Substitutions in a minibinder against a DUF1492 domain-containing protein

The target is a DUF1492 domain-containing protein from Mycoplasmopsis: MNREKETHIAPFIFVTQETNENLIKNKDNYNFQLSLMKKLFDSYDNYKDEMIKKLLSLKFKNEYLLKDTTKEIQQVEKCLEDKNNVIHTILNYLTPRNAWIIEKCYLDKVTKHNTTWYSDHFSKTTFYKYKKEAVSQFVNYFYNTIIST

The starting minibinder is: MIKFTKKQFEEYKELADALRESMKASGYGPDASNLSDEQILLIIFLAFGLPEEDAKELAKAFS

In silico complex, binder last:
Amino acid sequence: MNREKETHIAPFIFVTQETNENLIKNKDNYNFQLSLMKKLFDSYDNYKDEMIKKLLSLKFKNEYLLKDTTKEIQQVEKCLEDKNNVIHTILNYLTPRNAWIIEKCYLDKVTKHNTTWYSDHFSKTTFYKYKKEAVSQFVNYFYNTIIST
Amino acid sequence: MIKFTKKQFEEYKELADALRESMKASGYGPDASNLSDEQILLIIFLAFGLPEEDAKELAKAFS
Repeated sequence: MNREKETHIAPFIFVTQETNENLIKNKDNYNFQLSLMKKLFDSYDNYKDEMIKKLLSLKFKNEYLLKDTTKEIQQVEKCLEDKNNVIHTILNYLTPRNAWIIEKCYLDKVTKHNTTWYSDHFSKTTFYKYKKEAVSQFVNYFYNTIIST
Repeated sequence: MIKFTKKQFEEYKELADALRESMKASGYGPDASNLSDEQILLIIFLAFGLPEEDAKELAKAFS
């Protein structure tokens, strides 16, 4: 038996179950995913802010208090510039459109605070459909990372 | 380096709770129930980019 070709794609067949309960469950699920996304990225921003404050303190000690903090400075700078953390690793595994939407909604300093950034690219209906897909893909990789650990 | 204010500790507990609730809603209820706060926050700190040893040390505060 050759397993390399399976004609049945289970995820879309399950999604075509057209019950009001499925639609309600999908809506509730997405609200929990949105709440998680907000808390996760707010905490990530706070973490980065704390590391920036620590970096400035270390540089001040190094330059003005004659303490050798060079190693600590390098460690903090690496943490702030490390594009290989798990969040960015997950972004590399998403489809390019979904990764771009997550970046614009949650990471980009300019667009993450602008609720209408998408209007030059998508209709409102299309954007929120794509955002739902992007968030779903992101959180499922995040769950699988946690479960596999 | 591995210190929390009370407010930070509570914020991270809330993040772990939000993750469990999202997992439960997504069909990962048994997995969510089997995860401790320490296990969840270890992965979150790694997601933020903390070195593994620092992430492990911080996560122990939630054991």

All structures and effects on binding described here are computed from a prediction of the interface, and none is measured.

1. We begin with L15I and S22Y, both in the binder's first helix, and computed binding goes down sharply. Binder L15 lies against target K39 and L40, whereas isoleucine reaches only K39. Binder S22 nestles among target F32, L36 and Y143, hydrogen bonding to Y143. Tyrosine gives that up for contact with target Q33 and V139 and a hydrogen bond to N140, while binder L19, M23 and S26 also lose contacts. The ring may be too large for this spot, although we cannot separate its effect from that of L15I. We keep the starting sequence as the working design.

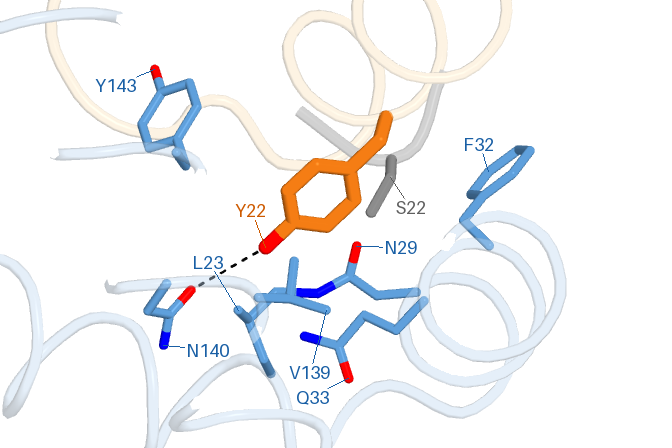
S22Y is shown near target F32, Q33, V139, N140 and Y143, with the old side chain gray, the new one orange and target residues blue. Only one of the repeated predictions is pictured each time, with dashes for its possible hydrogen bonds; only those that persist from model to model count as bonds in the text.

2. Next come S22A in the first helix and F48H in the third, and the modelled interface improves. Alanine loses the serine's side-chain hydrogen bond but still fits against target F32, L36 and Y143, and the backbone bond to Y143 survives. Binder F48 makes purely packing contacts with target L40, S43, Y44, Y47 and I87. Histidine stays against S43 and Y44 and adds hydrogen bonds to the backbone of L40 and Y44. Nearby, binder L46 gains a backbone bond to target V86. A smaller ring with polar atoms plausibly suits this site, but the credit belongs to the pair, and both enter the working design.

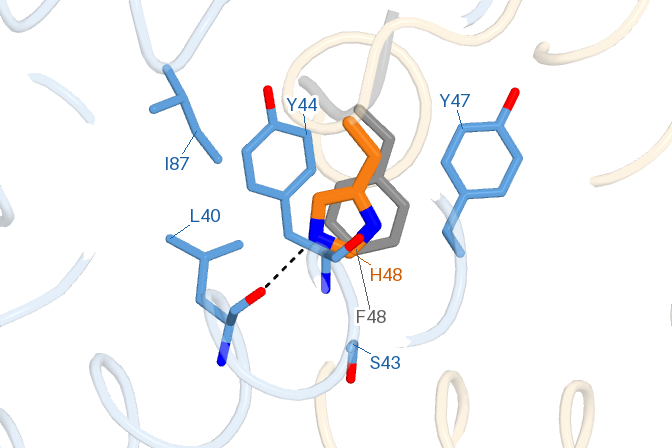
F48H is shown with target L40, S43, Y44, Y47 and I87.

3. E11S and L15R, a turn apart in the first helix, are computed to be strongly unfavorable. In the working design, binder E11 touches target S43 and hydrogen bonds to N46, and L15 rests on K39 and L40. The variant has no reliable placement on the target, so we can reason only from the old contacts. Serine is probably too short to reach N46, and arginine would bring a positive charge up to target K39. Neither is kept.

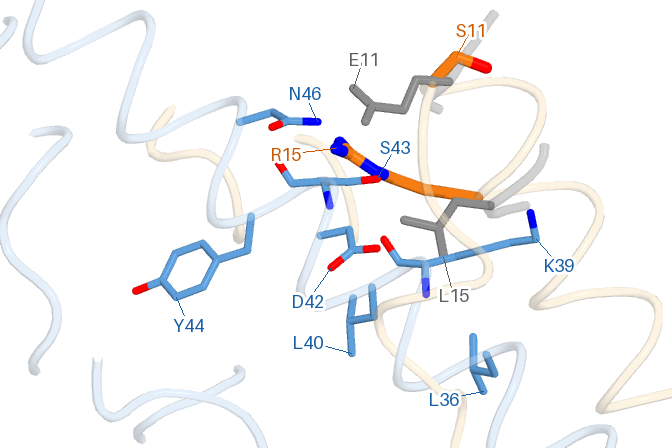
L15R and E11S are laid onto the earlier design's pose, beside target K39, L40, S43 and N46.

4. With L15F in the first helix and H48W in the third, the variant scores far below the working design. The prediction settles on no dependable binding arrangement. Both substitutions put larger rings next to target L40, where the binder had a leucine and a histidine hydrogen bonded to the target backbone. Crowding is a reasonable guess, though either ring could be responsible, and we keep L15 and H48.

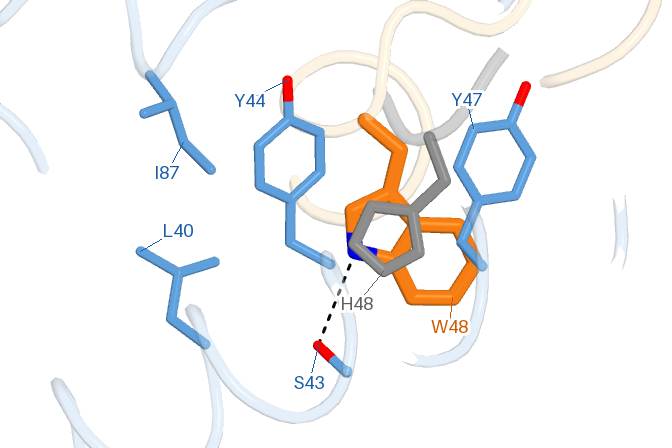
H48W is shown with target L40, S43, Y44, Y47 and I87.

5. Now take L15M in the first helix and I43K in the third, which leave computed binding about where it was. Methionine keeps target K39 but lets go of L40. Lysine loses the isoleucine's contact with target F142 while still lying along T145, I146 and T149, presumably using its hydrocarbon stem. The binder also shifts, gaining some contacts and losing others along its first helix. Flexible side chains seem tolerated here, at least together, but the working design stays as it is.

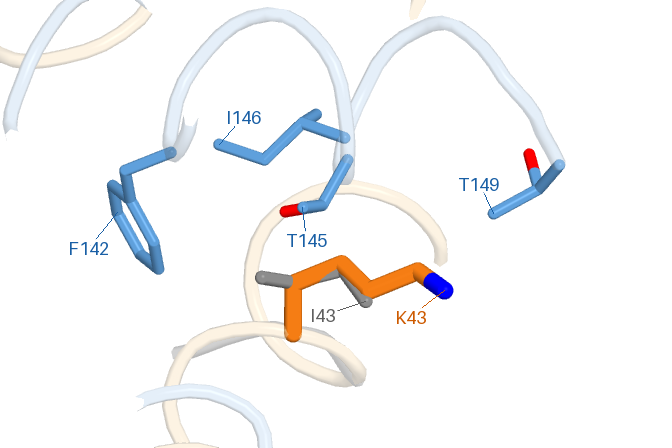
I43K is shown with target F142, T145, I146 and T149, with the old binder laid onto the new pose.

6. The variant carries M23T in the first helix and I44V in the third, and the modelled interface deteriorates badly. Binder M23 reaches target Y143 and I147, whereas I44 only grazes F142. No trustworthy pose emerges for the variant. Threonine is shorter, more polar and less suited to a helix than methionine, so it may fail to cover that hydrophobic patch, and valine could also loosen the binder's own packing. We discard both.

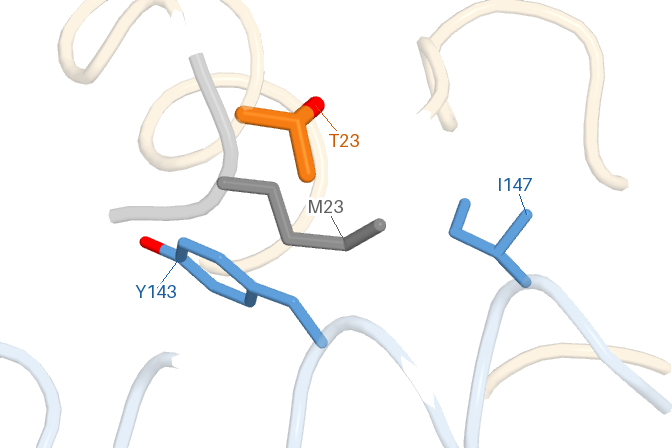
M23T is shown with target Y143 and I147.

7. For E21K in the first helix and D31I in the second, computed binding goes up. Lysine lies against target F32, as the glutamate did, and isoleucine takes over the aspartate's contact with target I147. The partners are the same but the chemistry differs: a hydrocarbon now meets I147 in place of a charged group, and a lysine can interact well with an aromatic ring. Either could contribute, as could the less negative overall charge. Binder A47 also gains a backbone bond to target I87, while M23, L35 and I43 each give up some packing. Both substitutions join the working design.

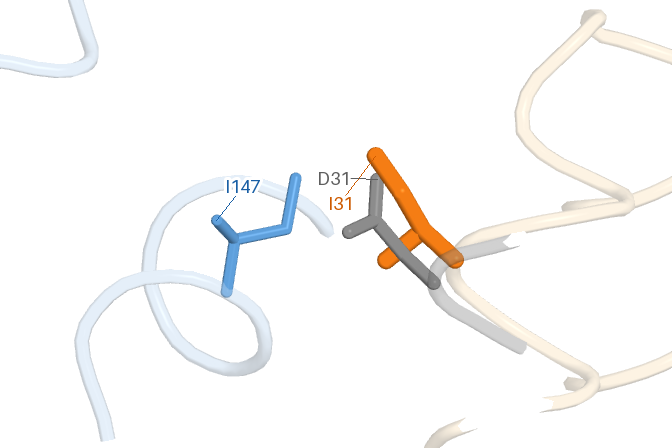
D31I is shown with target I147.

8. A25V in the first helix, together with G49F in the loop after the third, is computed to be very unfavorable. Binder A25 sits against target F32, and G49 just brushes Y47, C79 and N85. The variant cannot be placed with any certainty. Both substitutions add bulk, and glycine may also permit a turn at the helix end that phenylalanine would strain. The small residues stay.

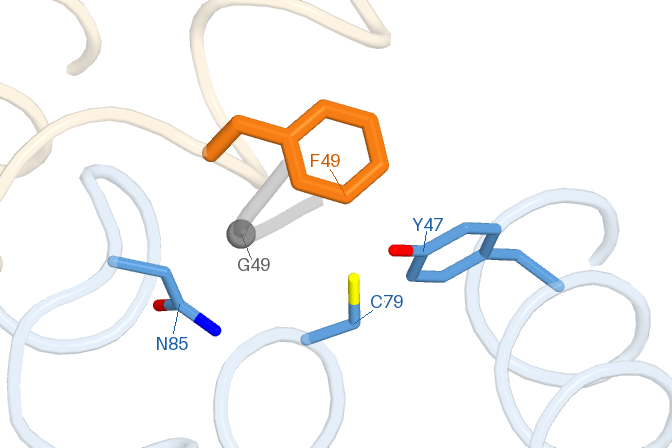
G49F is laid onto the earlier design's pose, beside target Y47, C79 and N85.

9. We turn to E11P in the first helix and L50M in the loop after the third, a variant that scores below the working design. Proline loses the glutamate's hydrogen bond to target N46 and makes no lasting contact of its own. It also lacks the backbone NH that a helix relies on. Methionine rests on target Y47 much as leucine does, so proline is the likelier cause, though it is not tested alone. Neither is carried forward.

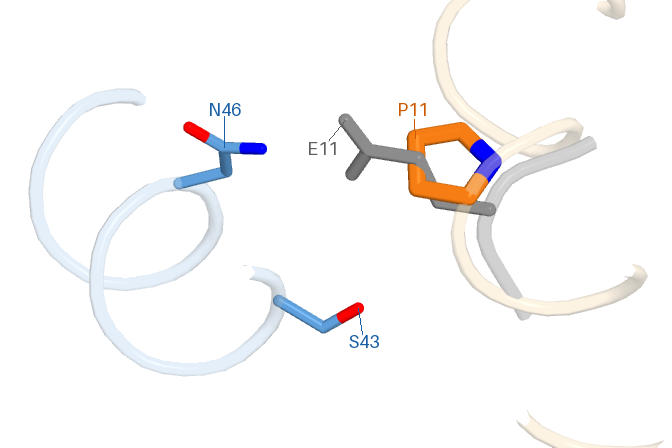
E11P is shown with target S43 and N46.

10. Here E11P is paired with A25S, also in the first helix, and computed binding goes down. Serine keeps the alanine's contact with target F32 and adds a hydrogen bond to N29. Proline again leaves target N46 without its glutamate partner. Two setbacks sharing E11P strengthen the suspicion against it, and any benefit from the serine is not enough to compensate. The working design is unchanged.

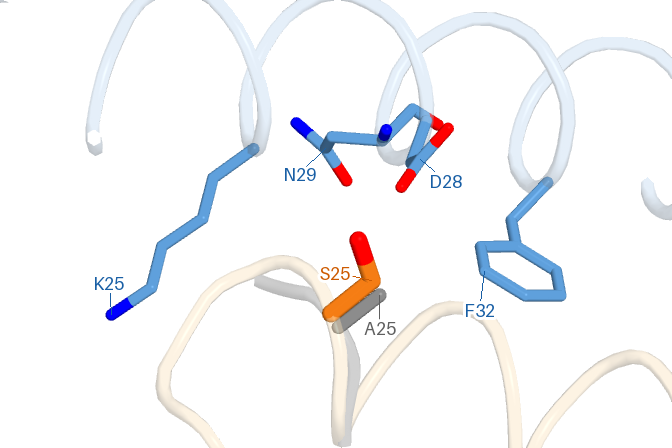
A25S is shown with target K25, D28, N29 and F32.

11. A47W in the third helix, combined with L50M, scores about level with the working design. Binder A47 touches target V86 and F142 and shares a backbone bond with I87. Tryptophan reaches much further, adding target L40, F41, Y44 and F138 and a hydrogen bond to the L40 backbone. However, the backbone bond to I87 disappears, as do the bonds from binder L46 to target V86 and binder H48 to target L40. Methionine now only skims target Y47. There is evidently room for a large ring, but the gains and losses appear to cancel, and we adopt neither substitution.

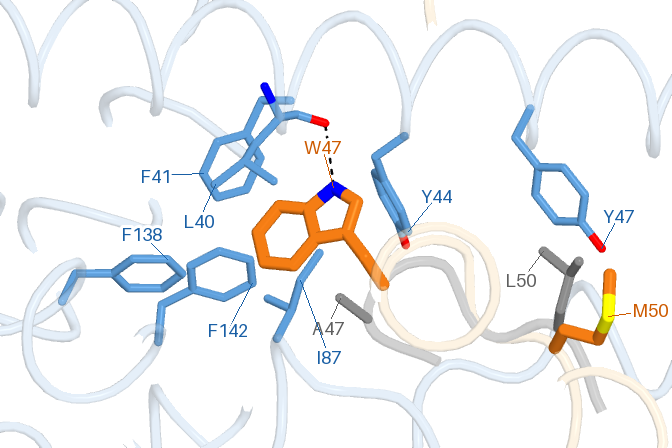
A47W and L50M are shown with target L40, F41, Y44, Y47, I87, F138 and F142.

12. With I2V near the binder's N-terminus and I44V in the third helix, the modelled interface deteriorates. Residue 2 trades target C79 for Y47 and M51. Binder I44 has no consistent target contact, and valine only grazes L40 and F142, while binder A47 loses F142. These small changes do not clearly explain the result. I44V has now appeared in two unfavorable variants, which might reflect a role inside the binder, and both isoleucines stay.

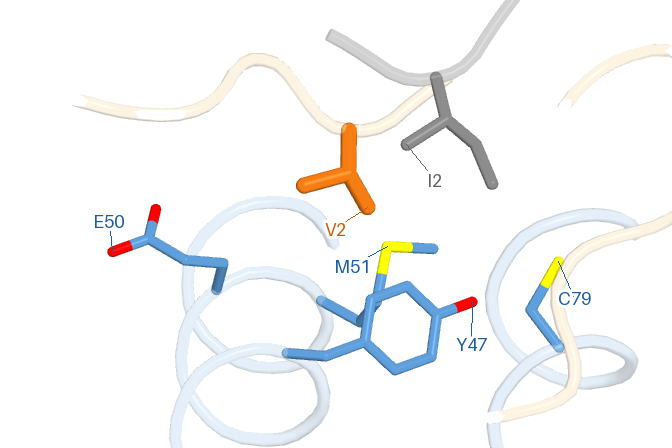
I2V is shown with target Y47, E50, M51 and C79.

13. The pair I43Q and A47L, both in the third helix, is computed to be unfavorable. Glutamine keeps target I146 and exchanges T145 for T149. Leucine adds packing against target L40 and I87 but loses the backbone bond to I87, and the bonds from binder L46 to target V86 and binder H48 to target L40 go too. Tryptophan at 47 showed the same losses without a net penalty, so size alone is not the explanation. Leucine may offer less in return, or glutamine may carry the cost. We keep neither.

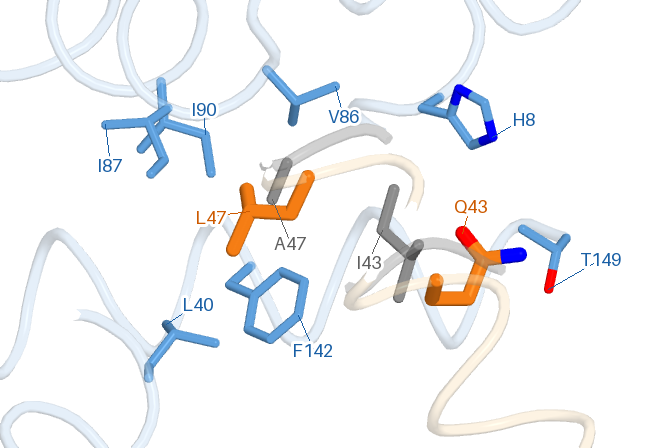
A47L and I43Q are shown with target L40, V86, I87, F142 and T149.

14. E11I and S26A, both in the first helix, give a variant that scores below the working design. Isoleucine touches target S43 but cannot make the glutamate's hydrogen bond to N46. Alanine touches target Y143 but cannot make the serine's hydrogen bond to N29. Each trades a polar interaction for packing, and the exchange apparently does not pay. E11 and S26 remain.

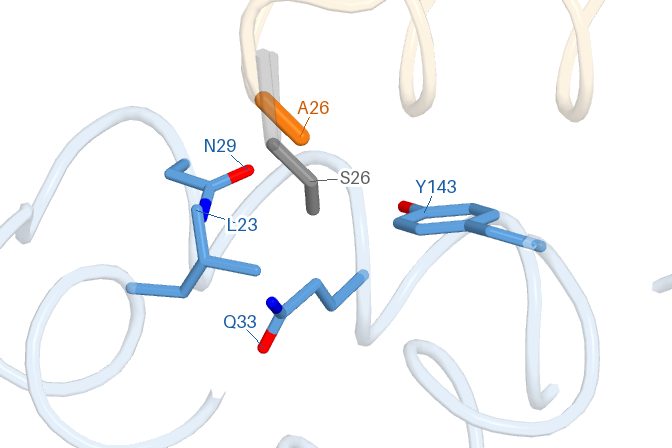
S26A is shown with target L23, N29, Q33 and Y143.

15. When Y28F in the second helix comes with A47V in the third, computed binding goes down steeply. Phenylalanine keeps the tyrosine's contacts with target Y143 and I147. Valine packs against target V86, I87 and F142, but the binder shifts, and the backbone bonds from binder residues 46 and 47 to target V86 and I87 are lost. Valine branches close to the backbone and may distort this helix end in a way tryptophan does not, although the missing tyrosine hydroxyl could also matter. Both are dropped.

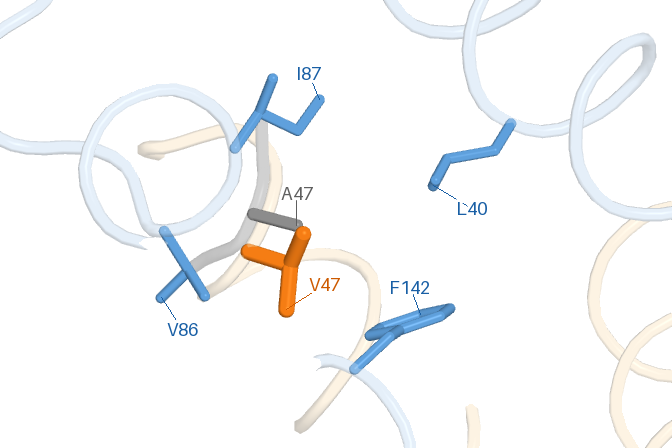
A47V is shown with target L40, V86, I87 and F142.

16. Y12F and S26L, both in the first helix, are computed to be markedly unfavorable. Binder residue 12 hardly engages the target as either ring, brushing S43 in both cases. Leucine at 26 packs against target L23, N29 and Y143 but loses the hydrogen bond to N29. Binder K21 and A22 both come off target F32, which suggests that the larger side chain pushes this end of the helix away. A contribution from Y12F cannot be excluded, and the working design stands.

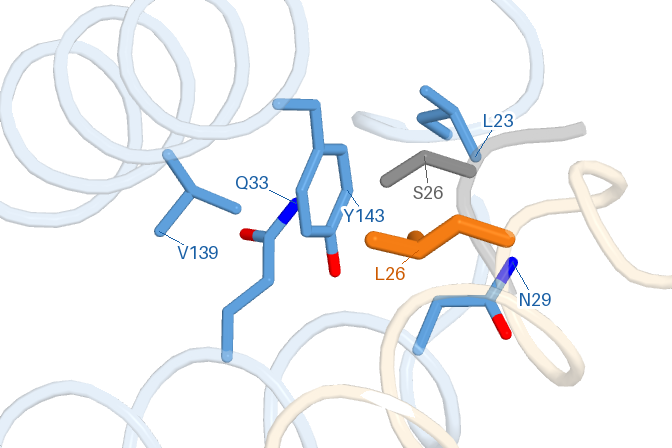
S26L is shown with target L23, N29, Q33, V139 and Y143.

The best design overall is variant 7, which carries E21K, S22A, D31I and F48H. It scores above the starting design, and its interface is confidently predicted: MIKFTKKQFEEYKELADALRKAMKASGYGPIASNLSDEQILLIIFLAHGLPEEDAKELAKAFS

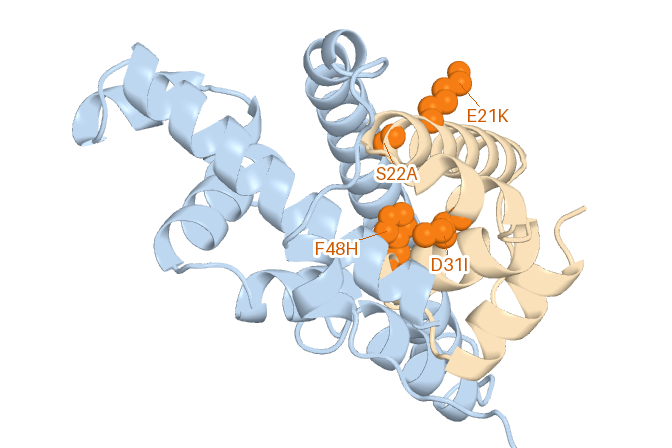
The final complex is shown with the target pale blue, the binder pale orange and the side chains that differ from the start as orange spheres.

So what does this target want? Because every variant changes two residues, our conclusions about single positions are inferences. The predictions favor hydrophobic cover over target L36, F142, Y143, I146 and I147, supplied by binder L19, M23, Y28, I31 and I43. Near target F32 they favor lysine at binder position 21 and small residues at 22 and 25. Against target K39 and L40, binder position 15 suits leucine and appears to tolerate methionine.

Around that packing, the predictions favor particular hydrogen bonds: binder E11 to target N46, binder S26 to target N29, and binder H48 to target S43 and the L40 backbone. They also favor a third helix whose end bonds to the backbone of target V86 and I87. Alanine at binder position 47 preserves that arrangement, and tryptophan at best breaks even.

For predicted binding, the things to avoid are bulk at binder positions 22, 26 and 49, valine at 25, 44 or 47, tryptophan at 48, arginine or phenylalanine at 15, threonine at 23, and replacing E11 with proline or another residue that cannot bond to target N46. Extra contacts are not enough: in these predictions, a larger side chain brings no gain when it costs the hydrogen bonds around it.